# Side-chain changes in a nanobody against a tail fiber assembly protein

The starting design is a 122-residue nanobody that sits with its CDR1 and CDR3 loops against a mostly helical surface of an Enterobacteriaceae tail fiber assembly protein. All structures are computer models, and all effects on binding are predicted from them, not measured.

Target sequence: MFKDGAVIKRIYTADEQQQQAESQKAALLSEAESVIQPLERAVRLNMATDEERSRLEAWERYSVLVSRVDPGKS

Starting nanobody, numbered sequentially: ELQLVESGGGLVQAGGSLTVSCAASGRFFSLHSMAWSRQAPGKERELVAGISRDGSTFYADTVKGRFTISRDNAKNTLYLQMNSLKPEDTAMYYCAAEPYGLSRKLSLYDYWGQGTQVTVSG

Co-folded model of the target and the binder:
Amino acid sequence: MFKDGAVIKRIYTADEQQQQAESQKAALLSEAESVIQPLERAVRLNMATDEERSRLEAWERYSVLVSRVDPGKS
Amino acid sequence: ELQLVESGGGLVQAGGSLTVSCAASGRFFSLHSMAWSRQAPGKERELVAGISRDGSTFYADTVKGRFTISRDNAKNTLYLQMNSLKPEDTAMYYCAAEPYGLSRKLSLYDYWGQGTQVTVSG
Repeated sequence: MFKDGAVIKRIYTADEQQQQAESQKAALLSEAESVIQPLERAVRLNMATDEERSRLEAWERYSVLVSRVDPGKS
Repeated sequence: ELQLVESGGGLVQAGGSLTVSCAASGRFFSLHSMAWSRQAPGKERELVAGISRDGSTFYADTVKGRFTISRDNAKNTLYLQMNSLKPEDTAMYYCAAEPYGLSRKLSLYDYWGQGTQVTVSG
């Protein structure tokens, strides 16, 4: 329910918070894969710009860090 | 997705100060470089300030010395303290995030909030 344009946040249990973190982690990894796959293809085919190579490296590092987050840890 | 929600906008007189905040959902805020951008009526969106994961910052020349960007990773929150406000600072202010690096290019920011309006009268 919105009030004055602000979102009123629910209070979540520990189990619900862990499930939300697991869902967010999966979503972020899926987004990263969607960005990485075409960039990897461009690099493999020697068609990538310098900007695309840098973006690929950034997203690869990010995906590794996201994958290492423990959703059971607050 | 990283969800970003800005708050703290409002009406302020020229010469005044205002802090805007951006809250990030979940537990992944600390993995991102963050930035504030703004869009004034009839103008293109521009980056105002950015802050890396490790605390390195940049500022647009038009706000340097007046604005301070900061982040609190424990609270998943980004801040912009705006001092010595001018009517020219009137704009919708947007929070943005990108993975890992800190960029001065708008197109490299992948997650965006809905914005908070700052209006400077006088």

In CDR1, F28 lies against target Q24, K25, L28, V66 and V69, while L31 and H32 meet target Y62. In CDR3, P99 and Y100 cover target A58, W59, R61 and Y62. Binder K105 and D110 form salt bridges with target E51 and R55, respectively. Each design is built on and compared with the incumbent, the best design so far.

## Design 1: F28L and D110P

Binder F28 covers the hydrophobic patch around target V66, and D110 pairs with target R55 beside W59. With both replaced, the design ranks far lower. No reliable pose emerges. Lost charge pairing, proline's backbone constraint and the smaller leucine could each contribute.

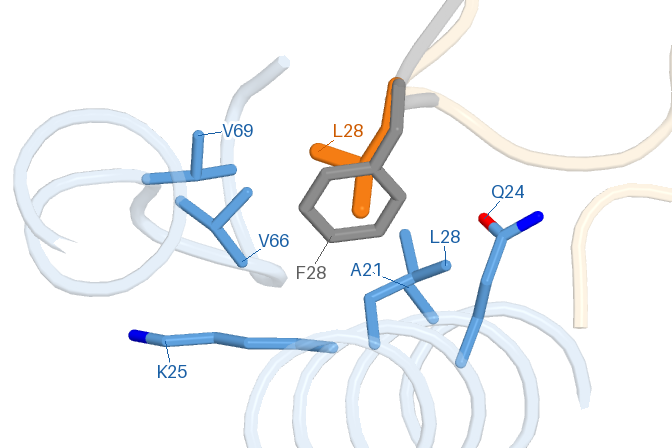
F28L near target Q24, K25, L28, V66 and V69, with the old side chain gray, the new one orange and target residues blue. Here and below, any dashes link polar atoms that lie close in one sampled model; the text goes by what most predictions agree on, which may be fewer bonds.

## Design 2: F28L and Y100F

The same change at the hydrophobic patch accompanies removal of the hydroxyl from binder Y100, which rests on target A58 and R61. The predicted effect is strongly negative. The nanobody cannot be placed with confidence, so contacts offer no explanation.

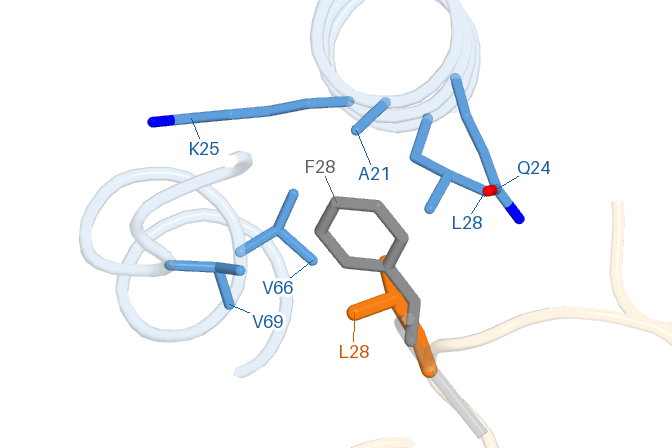
F28L beside target L28, V66 and V69.

## Design 3: R27S and E98R

Binder R27 touches target A21 and hydrogen-bonds to the backbone of target P71 and K73, while binder E98 has no consistent partner. The design ranks higher and becomes the incumbent, carrying both changes forward.

S27 makes a backbone hydrogen bond with target Q24, and R98 grazes target S54 and A58. Target E51 trades its salt bridge with binder K105 for a hydrogen bond from S107 and packing from L108. The gain may reflect this resettling of the loops, but neither change is tested alone.

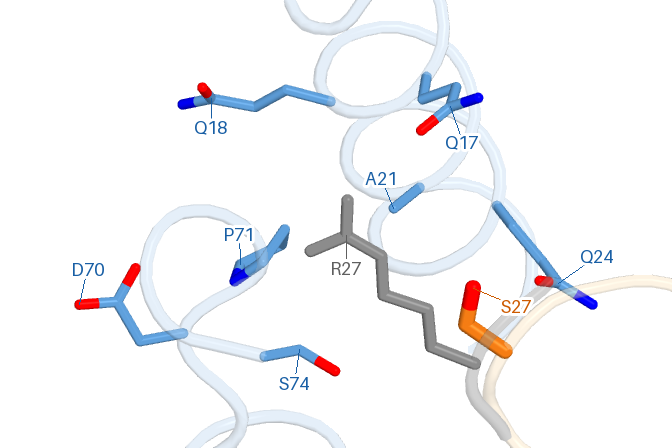
R27S near target A21, Q24 and P71.

## Design 4: L31W and Y111K

Binder L31 nestles against target Y62, L65 and V66, and Y111 both touches and hydrogen-bonds to target E31. The calculation strongly disfavors the pair and yields no dependable pose. Tryptophan may be too bulky, or lysine may be a poor substitute for an aromatic ring despite the nearby acid.

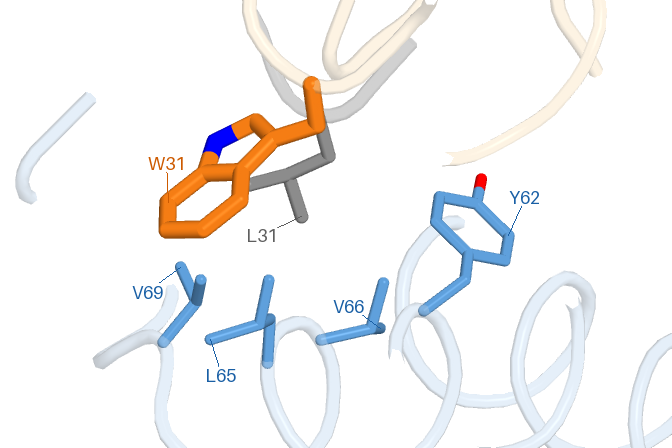
L31W with target Y62, L65, V66 and V69.

## Design 5: F28L

The only change is at binder F28, which spans target Q24, K25, L28, V66 and V69. The modelled interaction gets weaker. Leucine reaches only target L28, and the hydrogen bonds of binder S27 and H32 disappear. In this background, the larger ring appears to help seat CDR1.

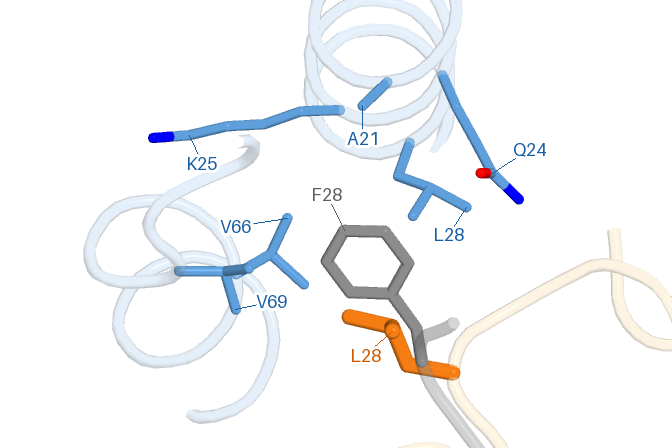
F28L among target Q24, K25, L28, V66 and V69.

## Design 6: R53I and D110M

Binder R53, in CDR2, only brushes target L65, whereas D110 engages target R55 and W59. This design falls far below the incumbent. Its pose is unresolved. Methionine cannot form the salt bridge, a plausible cost, although R53I may share responsibility.

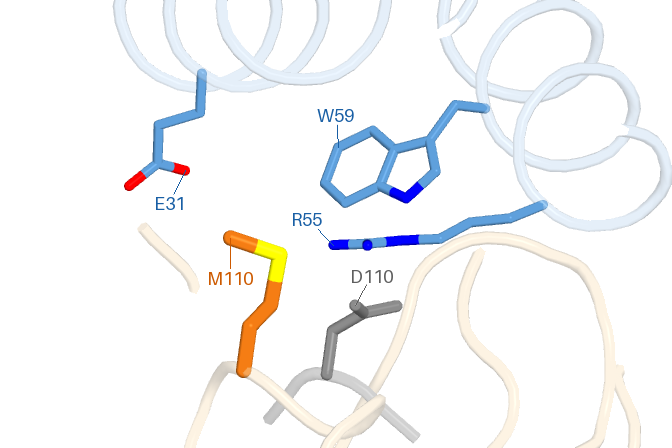
D110M near target E31, R55 and W59.

## Design 7: R53F

Phenylalanine replaces binder R53, which has just a glancing contact with target L65. The predicted effect is negative. F53 finds no stable partner, and binder S27 and F28 lose contact with target Q24. Arginine may matter indirectly, through charge or loop shape, since its own contact explains little.

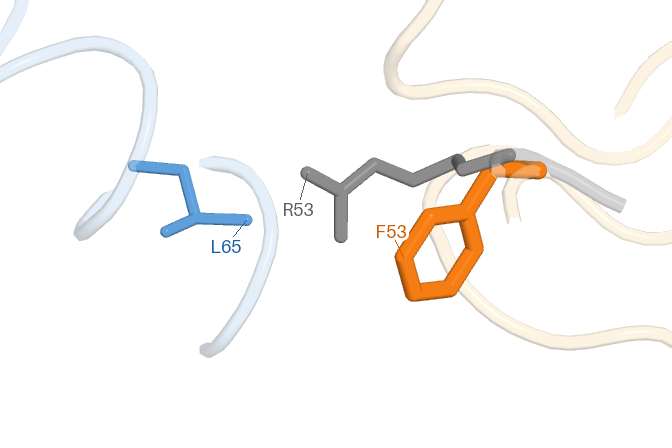
R53F and target L65.

## Design 8: S107K and Y111H

Binder S107 and Y111 hydrogen-bond to target E51 and E31, respectively. Changing both lowers the ranking. K107 gains a salt bridge with target E51, and H111 leaves target E31 for W59, but CDR1 loses contacts with target Q24 and its hydrogen bond to Y62. The new charge pair apparently does not offset these losses.

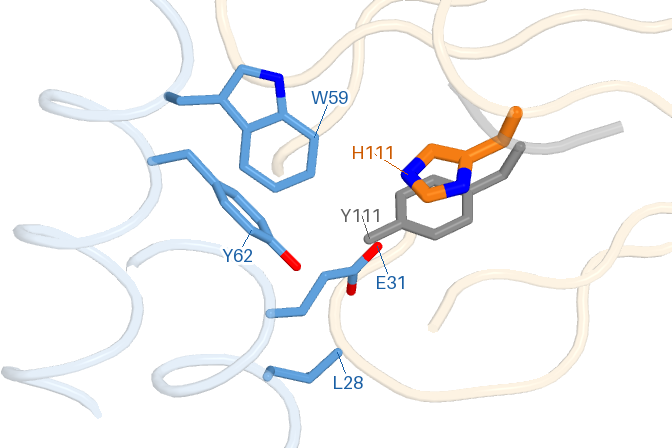
Y111H with target L28, E31, W59 and Y62.

## Design 9: G26Y and Y111H

Binder G26 lightly touches target Q24, and Y111 lies against target E31. The calculation disfavors this combination. Y26 rests on target Q24 and S27 gains a hydrogen bond to it, while H111 keeps the bond to target E31 without the packing. The smaller ring or the loss of glycine's flexibility may outweigh the added contacts.

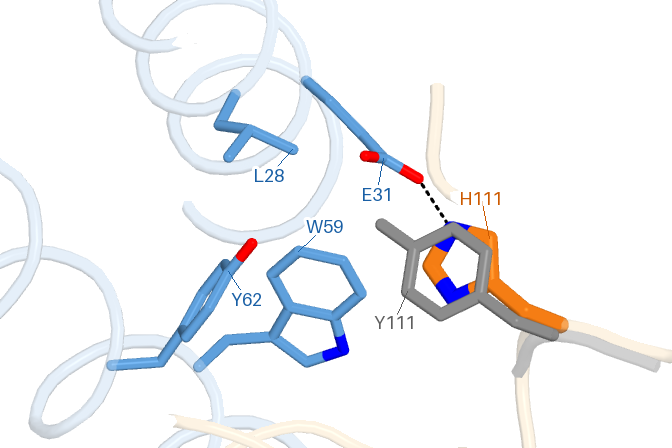
Y111H near target E31, W59 and Y62.

## Design 10: H32F and R53T

Binder H32 lies against target Y62 and hydrogen-bonds to it, and R53 skims target L65. The design ranks lower. F32 retains only the packing, T53 has no lasting contact, and packing on target Q24 and E31 is lost. Design 7 suggests that removing arginine contributes.

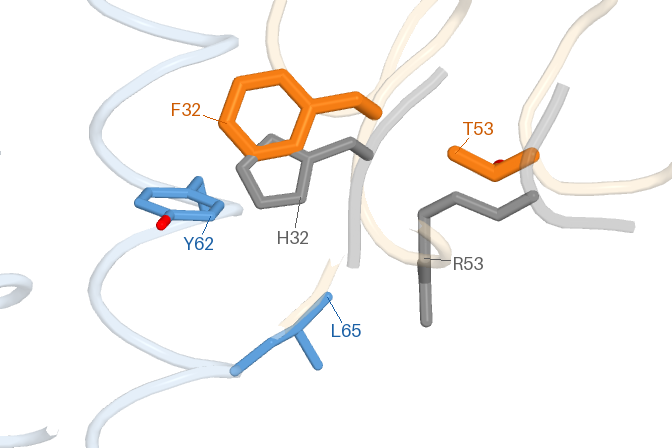
H32F and R53T beside target Y62 and L65.

## Design 11: H32F and R53N

The same binder residues, next to target Y62 and L65, now become phenylalanine and asparagine. The modelled interaction gets much weaker, and no convincing pose results. Only position 53 differs from design 10, which suggests that it matters more than its slight contact implies.

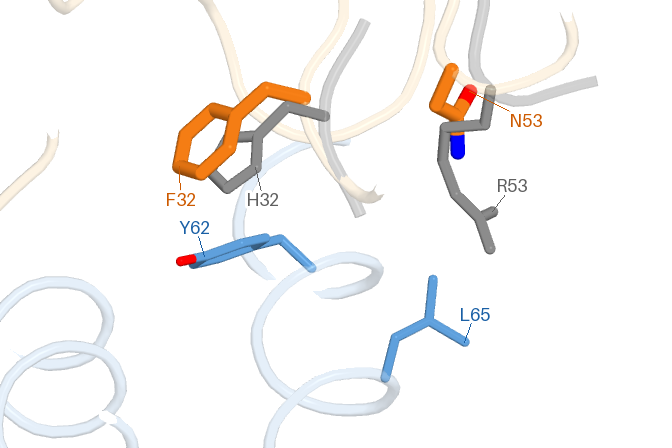
H32F and R53N beside target Y62 and L65.

## Design 12: R53W and D110L

Hydrophobic side chains replace binder R53, near target L65, and D110, the partner of target R55. The predicted effect is large and negative. The model gives no trustworthy placement. Loss of the salt bridge is again a likely factor, but cannot be separated from the change at 53.

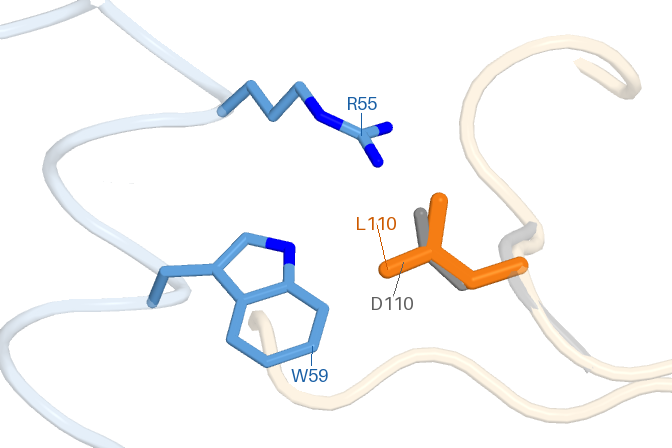
D110L near target R55 and W59, with the variant overlaid on the incumbent's pose.

## Design 13: Y111V

Binder Y111, which touches and hydrogen-bonds to target E31, becomes a short, branched valine. The ranking drops. V111 makes no persistent contact, and CDR1 loses contacts with target Q24 and K25, although S107 gains a backbone hydrogen bond with target R55. Valine is probably too short to fill this site.

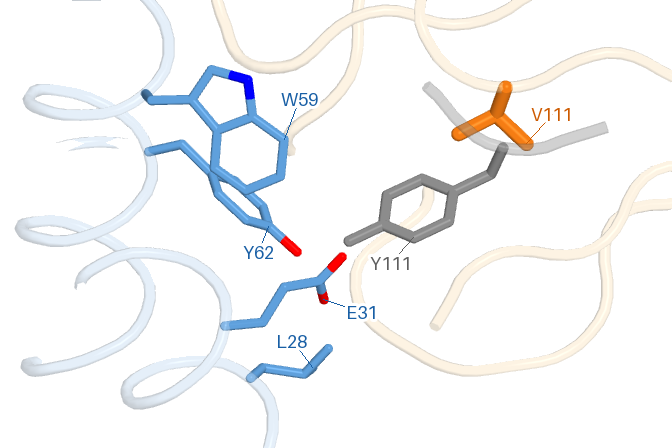
Y111V with target L28, E31, W59 and Y62.

## Design 14: H32F

Binder H32, the hydrogen-bonding neighbor of target Y62, changes while R53 stays. The modelled interaction gets stronger, and this design becomes the incumbent.

F32 rests on target Y62, which now hydrogen-bonds to binder S27. Binder R98 bonds to target S54, while CDR1 gives up contacts with target Q24 and K25. A nonpolar ring may suit the tyrosine face better, with serine serving its hydroxyl. The losses in designs 10 and 11 therefore probably stem from replacing R53.

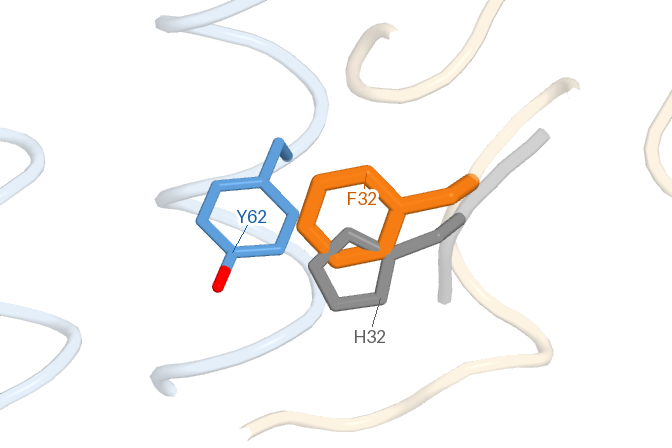
H32F against target Y62.

## Design 15: F28L and Y111F

In the incumbent, binder F28 covers target L28, V66 and V69, while Y111 hydrogen-bonds to target E31 and leans on W59. The calculation favors the new design, and both changes are carried forward.

Binder L28 touches only target L28, and F111 keeps the contact with target W59 without the hydrogen bond. Binder L108 gains packing on target S54 as R98 loses its bond there. Ring packing thus appears more important than the hydroxyl at 111. Because F28L alone is disfavored in design 5, either Y111F outweighs its cost or the altered surroundings accommodate leucine.

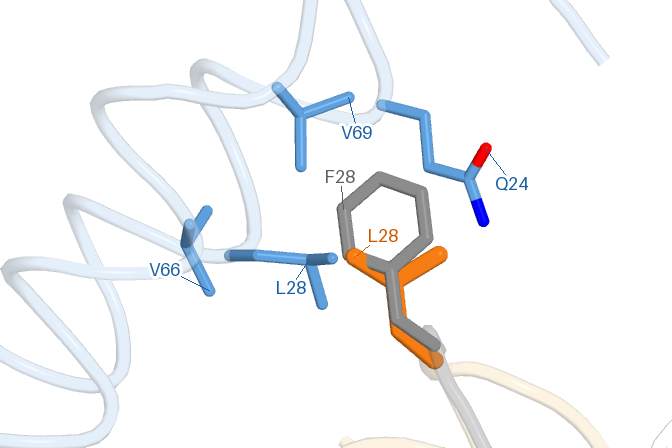
F28L near target Q24, L28, V66 and V69.

## Design 16: L28F and Y100F

Binder L28, touching target L28, reverts to phenylalanine, and Y100, lying across target A58, R61 and L65, loses its hydroxyl. The design ranks far lower. F28 regains target V66 and V69, while F100 keeps target R61 and L65 but loses A58. These small shifts do not explain so large a drop. Y100F, shared with design 2, is suspect but never isolated.

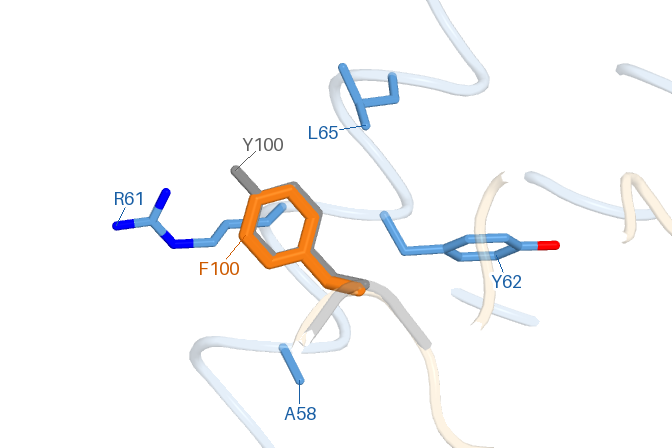
Y100F with target A58, R61, Y62 and L65.

## Final design and target preferences

Design 15 is the overall best, combining R27S, F28L, H32F, E98R and Y111F. It ranks far higher than the start, and its interface is predicted with confidence.

Final sequence: ELQLVESGGGLVQAGGSLTVSCAASGSLFSLFSMAWSRQAPGKERELVAGISRDGSTFYADTVKGRFTISRDNAKNTLYLQMNSLKPEDTAMYYCAARPYGLSRKLSLYDFWGQGTQVTVSG

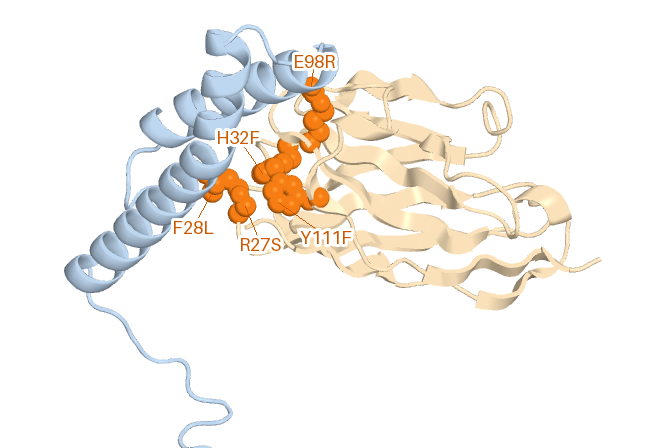
The final complex, with the target pale blue, the binder pale orange and side chains that differ from the start as orange spheres.

The predictions favor a binder that covers target W59, Y62 and their neighbors with nonpolar side chains: leucine at 31, proline at 99, and phenylalanine at 32 and 111, with tyrosine retained at 100. Position 28 supplies a hydrophobic contact with target L28, and its preferred size may depend on nearby residues. The favored polar contacts are aspartate at 110 against target R55, and serines at 27 and 107 bonding to target Y62 and E51. Arginine at 98 accompanies S27, and arginine at 53 is favored despite minimal contact.

The calculation disfavors every design that replaces binder R53, D110 or Y100, enlarges L31 to tryptophan, or puts lysine, histidine or valine at 111, although most of that evidence comes from paired changes. An extra salt bridge or added packing at the edge does not by itself ensure a stronger predicted interaction.